User: The target is a Holliday junction resolvase from Desulfosporosinus: MLITISGRPIPAVRMTGRGKYVKPEAARYLAYKEQIGWLALSQTKEPIINPVSVNVKVFLHGKSSLMGNDGDVDNYLKSALDGCNKIVWLDDRQVNKATVEKIPCRHAKDERMEIEVLEVGE

My starting binder is a nanobody: EVQLVESGGGLVQAGGSLRLFCAASGFTVSSYSMAWLRQAPGKRREWVALILANGIIRYADSVKDRFTISRDNAKNTVSLQMNSLKPEDTAIYFCARRRGLPNVLWGQGTQVTVSS

The predicted pose of the binder on its target:
């Protein structure tokens, strides 16, 4: 299964411990997570119950993509996992292996996240 | 009784416009993530647009700058303005609400046909 999310990838942001104030970057993350969920719903009839392997590629344009001016790879991975959770699989504990890679792209229109999900087993 | 009912579909020439409506009953649209999805013959259901409870909007690249999702809280409706329609926009369009997983509420759909 391959889920492709067009547009600039948004890394996960930690919510404040108070929970009563939503910063702009947290609002963008919540919207992105919801977008991933809707895209996953369009491709998934029911959650996978077996273990899965997840490969994430984030395509980023410009000098910020590889210079560390954007989010960390682990926060991009968290965005992908949070968006798929309870849609593509029932629980994140089913993810036995996960990879994430930042990939430079030449044009802003090529910015995207690709989430590949492989069911582990026979 | 909780339901979504889509309307406004029909036959339109390429380059034309349509406005779809999604009427909600039994809940308040502004309290949920609402989305439009579409399904062309022989294809998987494809996400088109979303509007979050906090008002944030996102679009699929294939419809960006041509389609506009909006919400009317007084009428408890979500709508999709579709401009510059193309034959590849031909599909059944569904309104959907997410209440957490797996509890997606779907409408019955409305047919949009774009002739070349």
């Amino acid at each position: 299964m391959l889920i492709t999310i067009s547009g600039r990838p948004i890394p996960a942001v930690r919510m404040t411990g108070r929970g009563k104030y939503v910063k702009p970057e947290a609002a963008r993350y919540l919207a992105y997570k919801e977008q991933i969920g809707w895209l996953a719903l369009s491709q998934t009839k029911e959650p996978i119950i077996n273990p899965v392997s997840v490969n994430v590629k984030v395509f980023l344009h410009g000098k910020s993509s590889l210079m560390g001016n954007d989010g960390d790879v682990d926060n991009y991975l968290k965005s992908a996992l949070d968006g798929c959770n309870k849609i593509v699989w029932l629980d994140d504990r089913q993810v036995n292996k996960a990879t994430v890679e930042k990939i430079p792209c030449r044009h802003a229109k090529d910015e995207r996240m690709e989430i590949e999900v492989l069911e582990v087993g026979e | 009784e909780v339901q979504l009912v889509e309307s406004g579909g029909g036959l339109v020439q390429a380059g034309g416009s349509l406005r779809l409506f999604c009427a909600a009953s039994g809940f308040t649209v502004s309290s949920y993530s609402m989305a439009w999805l579409r399904q062309a013959p022989g294809k998987r259901r494809e996400w088109v647009a979303l509007i979050l409870a906090n008002g944030i909007i996102r679009y699929a690249d294939s419809v960006k700058d041509r389609f506009t999702i909006s919400r009317d809280n007084a009428k408890n409706t979500v709508s999709l303005q579709m401009n510059s329609l193309k034959p590849e926009d031909t599909a059944i369009y569904f309104c959907a609400r997410r209440r957490g997983l797996p509890n997606v509420l779907w409408g019955q759909g409305t047919q949009v046909t774009v002739s070349s």

Where does it sit?

Model: Mainly along the target's helical stretch from Ala27 to Gln43, which includes Glu34, Gln35, Trp38 and Leu41, with CDR3 reaching a target loop at Lys86 and Ile87. Numbering is sequential along each chain, not by an antibody scheme. All structures and outcomes here are computed predictions, untested by experiment.

User: Weaker or stronger: the binder with Ala35→Leu?

Model: Much weaker, by prediction. Ala35 in CDR1 rests against target Trp38, and the mutant cannot be placed reliably on the target. There is probably too little room for leucine beside that ring.

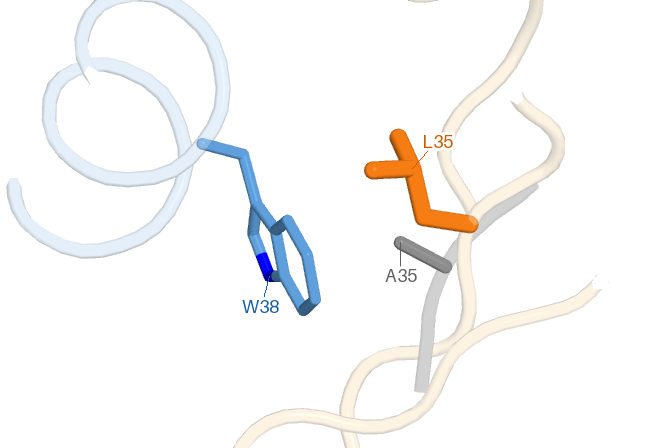
Ala35→Leu beside target Trp38, with the old side chain gray, the new one orange and target residues blue. Here and below, any dashes link polar atoms that lie close in one sampled model; a bond that most other predictions lack is treated as absent in the text.

User: Does binding survive Met34→Ile intact?

Model: Yes, predicted binding is about the same. Neither side chain keeps a contact with the target from this CDR1 position. The starting design remains the incumbent.

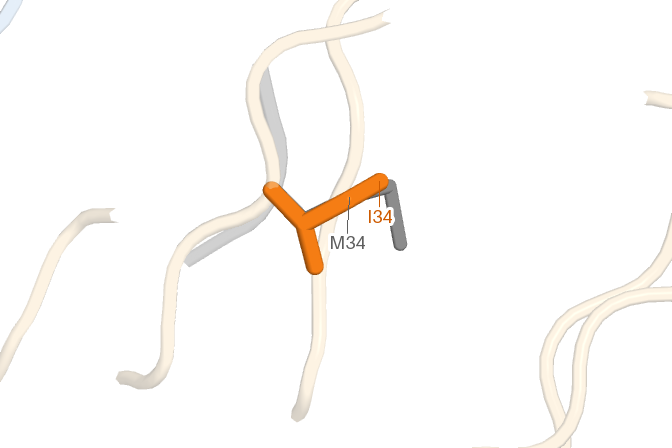
Met34→Ile, with no target residue near enough to draw.

User: I need a binder at least as good as the incumbent. Does Val104→Leu clear that bar?

Model: No, it is predicted to fall short. Val104 in CDR3 lies against target Trp38 and Leu41, while the mutant has no dependable bound arrangement. Both side chains are hydrophobic, so length or shape is the likely problem.

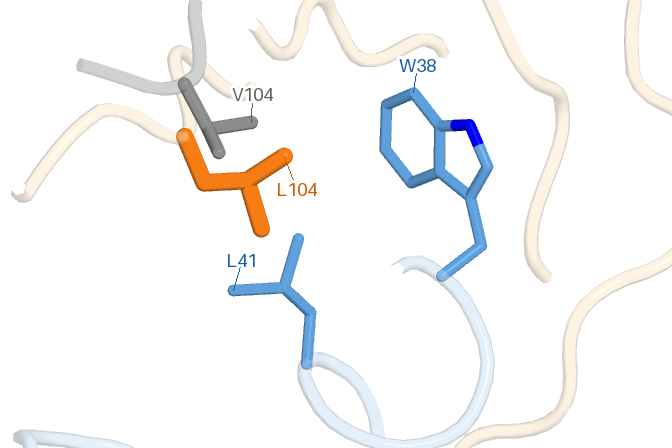
Val104→Leu near target Trp38 and Leu41.

User: If the binder carried Ser33→Leu, would binding get stronger?

Model: No, it is expected to weaken. Ser33 in CDR1 touches target Glu34 and hydrogen-bonds to Trp38. Leucine touches both but has no hydroxyl for that bond. Binder Leu52 gains target Leu30, but binder Leu50 loses Trp38, and binder Arg98 and Val104 lose Leu41. The extra bulk may disturb neighboring packing.

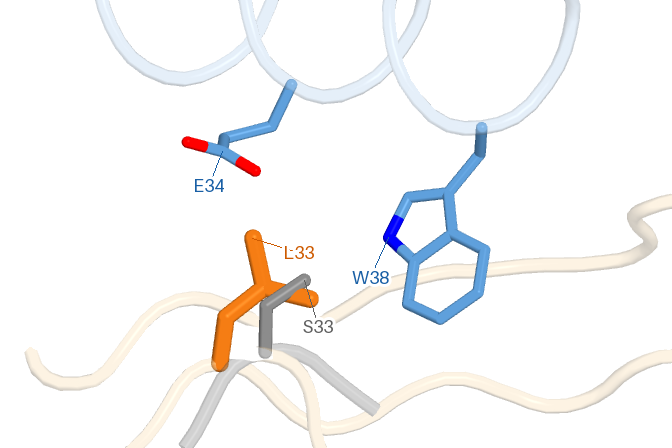
Ser33→Leu beside target Glu34 and Trp38.

User: Weaker or stronger with Ile56→Leu?

Model: Neither, as modelled. Ile56 in CDR2 meets target Ala27 and Ala31. Leucine keeps only Ala27, suggesting that the second contact matters little. The incumbent stays.

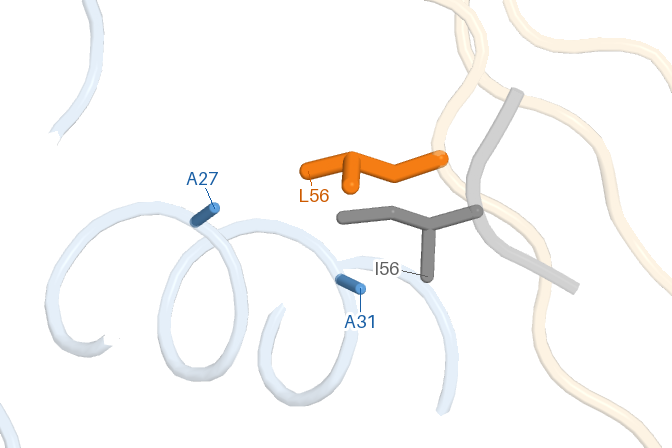
Ile56→Leu near target Ala27 and Ala31.

User: Does binding hold up under Leu101→Tyr?

Model: Yes, it is predicted to stay about level. Tyrosine keeps this CDR3 position's contacts with target Lys86 and Ile87 and also reaches Pro47. The larger footprint brings no evident benefit, so it is not adopted.

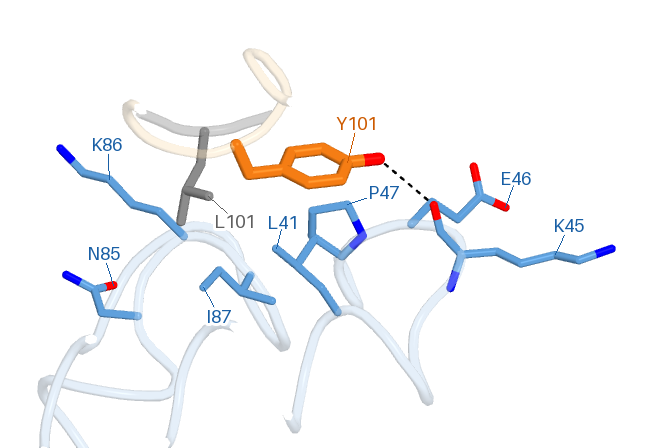
Leu101→Tyr among target residues including Pro47, Lys86 and Ile87.

User: Is the Asn103→Arg mutant at least as good as the incumbent?

Model: Yes, the two are a predicted match. Neither residue engages the target consistently from this CDR3 position, so the added charge has no apparent partner. Asn103 stays.

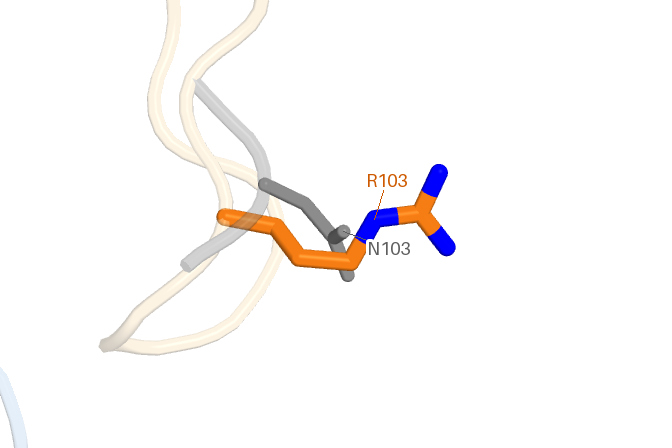
Asn103→Arg, with no target residue within drawing range.

User: Would Arg58→Leu strengthen binding?

Model: No, computed binding weakens sharply. Arg58 in CDR2 lies along target Ala31, Tyr32 and Gln35 and hydrogen-bonds to Gln35. With leucine, no convincing complex emerges. Arginine's reach and polar tip plausibly help anchor this end of the interface.

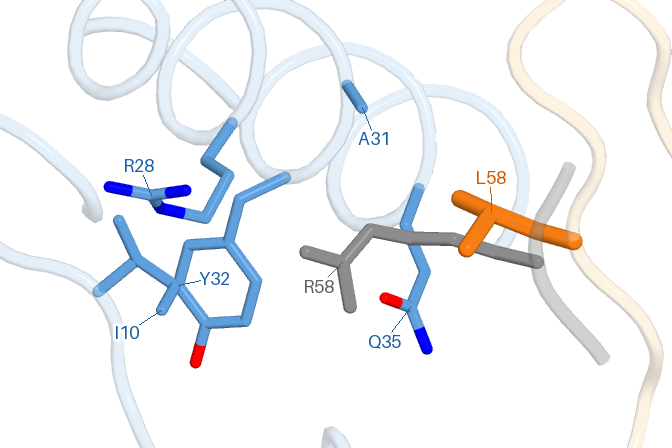
Arg58→Leu with target residues including Ala31, Tyr32 and Gln35.

User: Weaker or stronger: the Ile57→Thr mutant?

Model: Stronger, by prediction, and it becomes the incumbent. Neither residue at this CDR2 position holds a target contact. Elsewhere, binder Leu52 gains target Leu30, binder Ile56 loses Ala31, and binder Ser33 loses its hydrogen bond to Trp38. These shifts do not explain the gain.

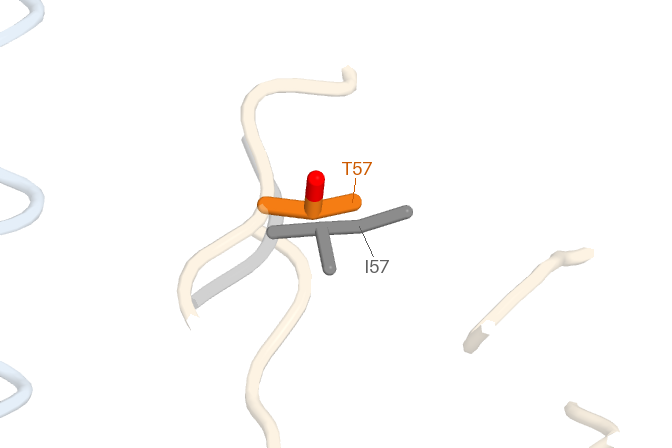
Ile57→Thr, with no target residue close enough to show.

User: Does binding survive Asn54→Thr/Pro102→Arg intact?

Model: Yes, and it is predicted to improve, so both join Thr57 in the incumbent. Asn54 in CDR2 only grazes target Ala27, and threonine makes no lasting contact. In CDR3, Pro102 has no regular partner, whereas arginine lies against target Leu41, Pro47, Lys86 and Ile87 and hydrogen-bonds to the target backbone at Lys45 and Ile87.

Binder Arg45 and Asp61 lose hydrogen bonds to target Ser42 and Ser6, respectively, and binder Val104 loses Leu41. Arg102 could account for the gain, but neither substitution is tested alone.

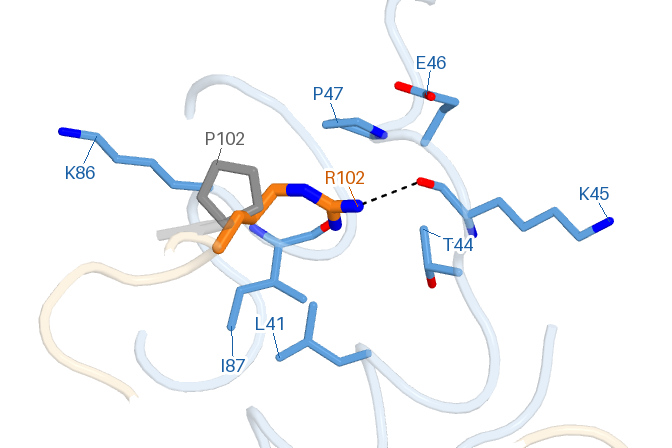
Pro102→Arg among target residues including Leu41, Lys45, Pro47, Lys86 and Ile87.

User: On this new incumbent, does Ile56→Leu at least keep pace?

Model: Yes, it is again a predicted tie. Both isomers now touch only target Ala27, so they seem interchangeable here. Ile56 stays.

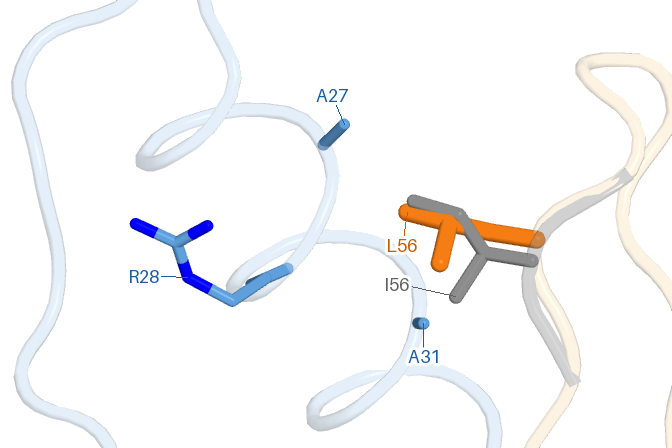
Ile56→Leu near target Ala27, Arg28 and Ala31.

User: If the binder carried Leu101→Pro, would it bind more strongly?

Model: Yes, it is expected to, and this mutant becomes the incumbent. Leu101 by now touches only target Lys86, while proline meets both Lys86 and Ile87. Binder Arg98 also gains a hydrogen bond to the backbone of target Glu34. Proline restricts its own backbone and may hold CDR3 in a shape that suits the site.

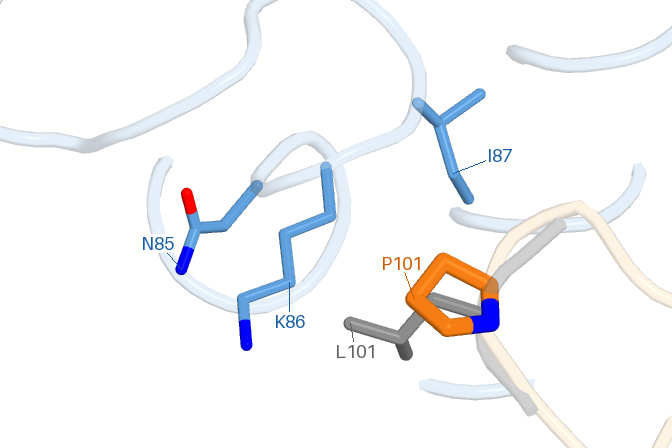
Leu101→Pro beside target Asn85, Lys86 and Ile87.

User: Weaker or stronger with Arg102→Phe?

Model: Weaker, as computed. Phenylalanine keeps target Leu41, Pro47 and Ile87 but trades Lys86 for Glu46. A flexible, positive side chain may suit this partly polar patch better than a rigid, nonpolar ring next to a glutamate.

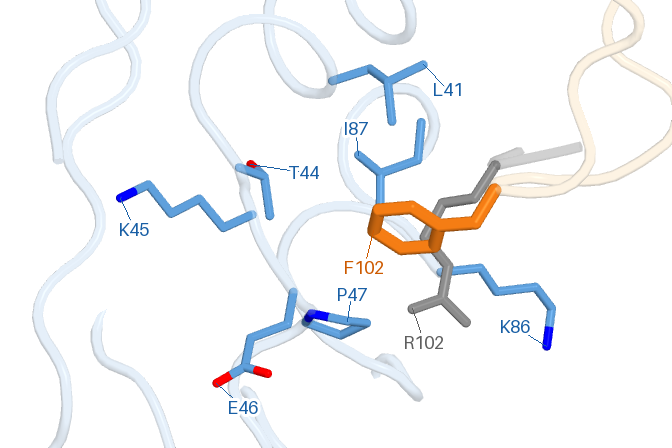
Arg102→Phe among target residues including Leu41, Glu46, Pro47, Lys86 and Ile87.

User: Does binding come through Ser33→Asp/Arg58→His intact?

Model: No, it is predicted to weaken greatly. In the incumbent, Ser33 hydrogen-bonds to target Glu34, and aspartate instead puts a negative charge beside that carboxylate. His58 keeps target Ala31 and the hydrogen bond to Gln35 but loses Tyr32. Binder Leu50 also loses Gln35, while binder Arg102 gains Glu46. Charge repulsion and histidine's shorter reach could both contribute, and their shares cannot be separated.

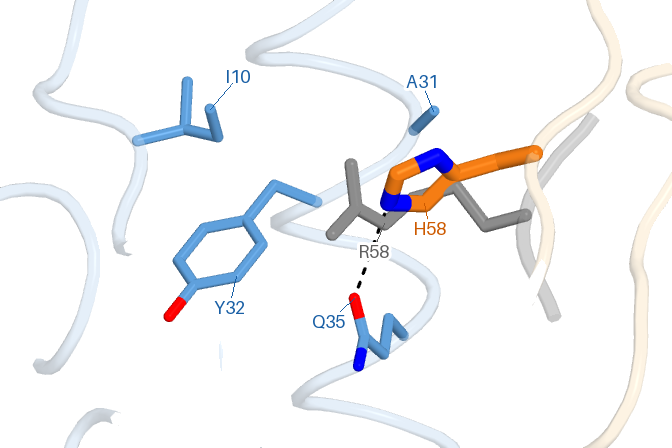
Arg58→His near target Ile10, Ala31, Tyr32 and Gln35.

User: Does Arg98→Lys/Pro101→Val meet the incumbent's standard?

Model: No, its modelled binding falls short. Lys98 retains the salt bridge to target Glu34 and contact with Trp38, but loses Gly37, Leu41 and the hydrogen bond to Glu34's backbone. Val101 touches target Lys86 and Ile87, as proline does, and binder Trp106 loses Trp38. The cost may come from losing arginine's broad tip, proline's rigidity, or both.

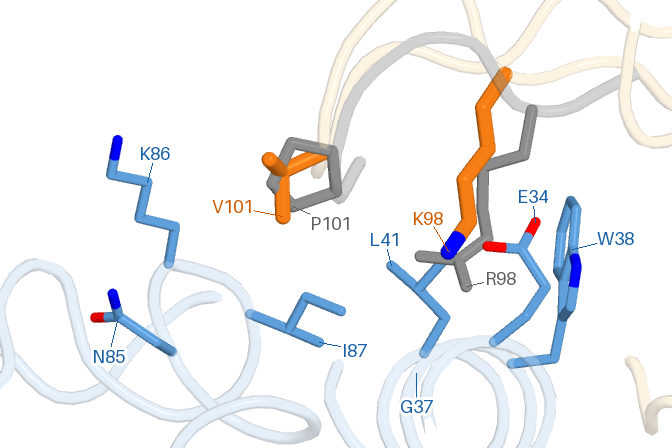
Arg98→Lys/Pro101→Val with target residues including Glu34, Trp38, Lys86 and Ile87.

User: Would Pro101→Arg/Val104→Leu make binding stronger?

Model: No, the prediction is far weaker binding. Arg101 merely brushes target Lys86 and gives up Ile87. Leu104 keeps target Trp38 and adds Leu41, and binder Ser33 and Leu50 regain Trp38, but binder Arg102 loses Leu41 and Ile87. Leu104 is unfavorable alone in the starting design and may crowd CDR3, while target Lys86 may repel Arg101. Neither can be assigned the whole loss.

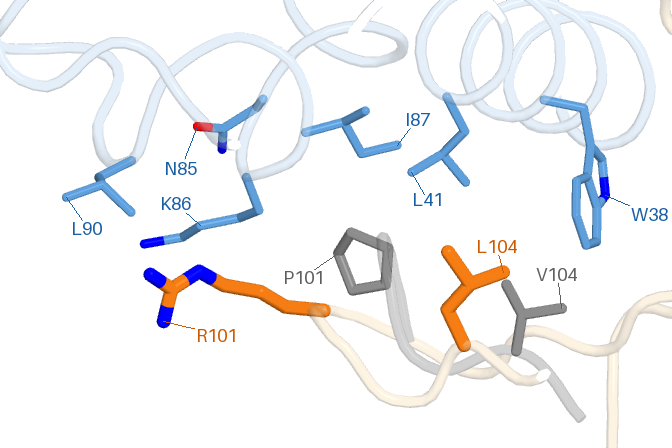
Pro101→Arg/Val104→Leu with target residues including Trp38, Leu41, Lys86 and Ile87.

User: Which design comes out best overall?

Model: The one carrying Asn54→Thr/Ile57→Thr/Leu101→Pro/Pro102→Arg: EVQLVESGGGLVQAGGSLRLFCAASGFTVSSYSMAWLRQAPGKRREWVALILATGITRYADSVKDRFTISRDNAKNTVSLQMNSLKPEDTAIYFCARRRGPRNVLWGQGTQVTVSS

It is predicted to bind far better than the start, with a confidently modelled interface.

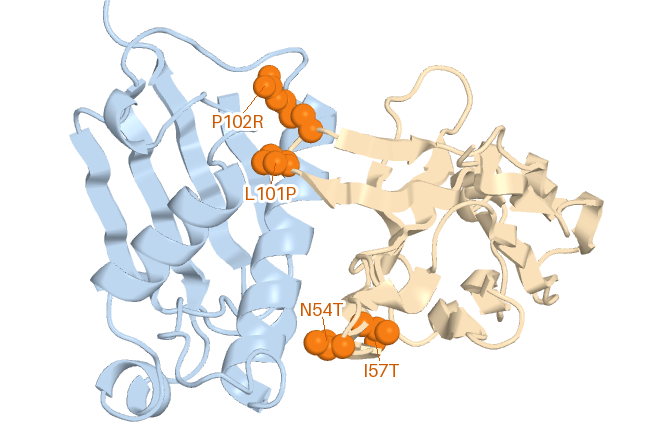
The final complex, with the target pale blue, the binder pale orange and the substituted side chains as orange spheres.

User: What does this target want from a binder?

Model: The predictions favor a snug hydrophobic surround for target Trp38, supplied by binder Ala35, Leu37, Trp47, Ala96, Val104 and Trp106. Positions 35 and 104 do better small than as leucine. Along the helix, the favored design offers target Glu34 a small, neutral hydrogen-bonding partner in Ser33 and a salt bridge from Arg98, while Arg58 reaches target Tyr32 and Gln35.

Against the target's loops, the predictions favor proline at binder position 101 and arginine at 102, the latter adopted together with Thr54. They also favor Thr57, despite its lack of a steady contact, and accept isoleucine or leucine at 56.

They argue against leucine at binder positions 33 and 58 and phenylalanine at 102. Asp33, His58, Lys98, Val101 and Arg101 are also suspect, though each appears only in a double mutant.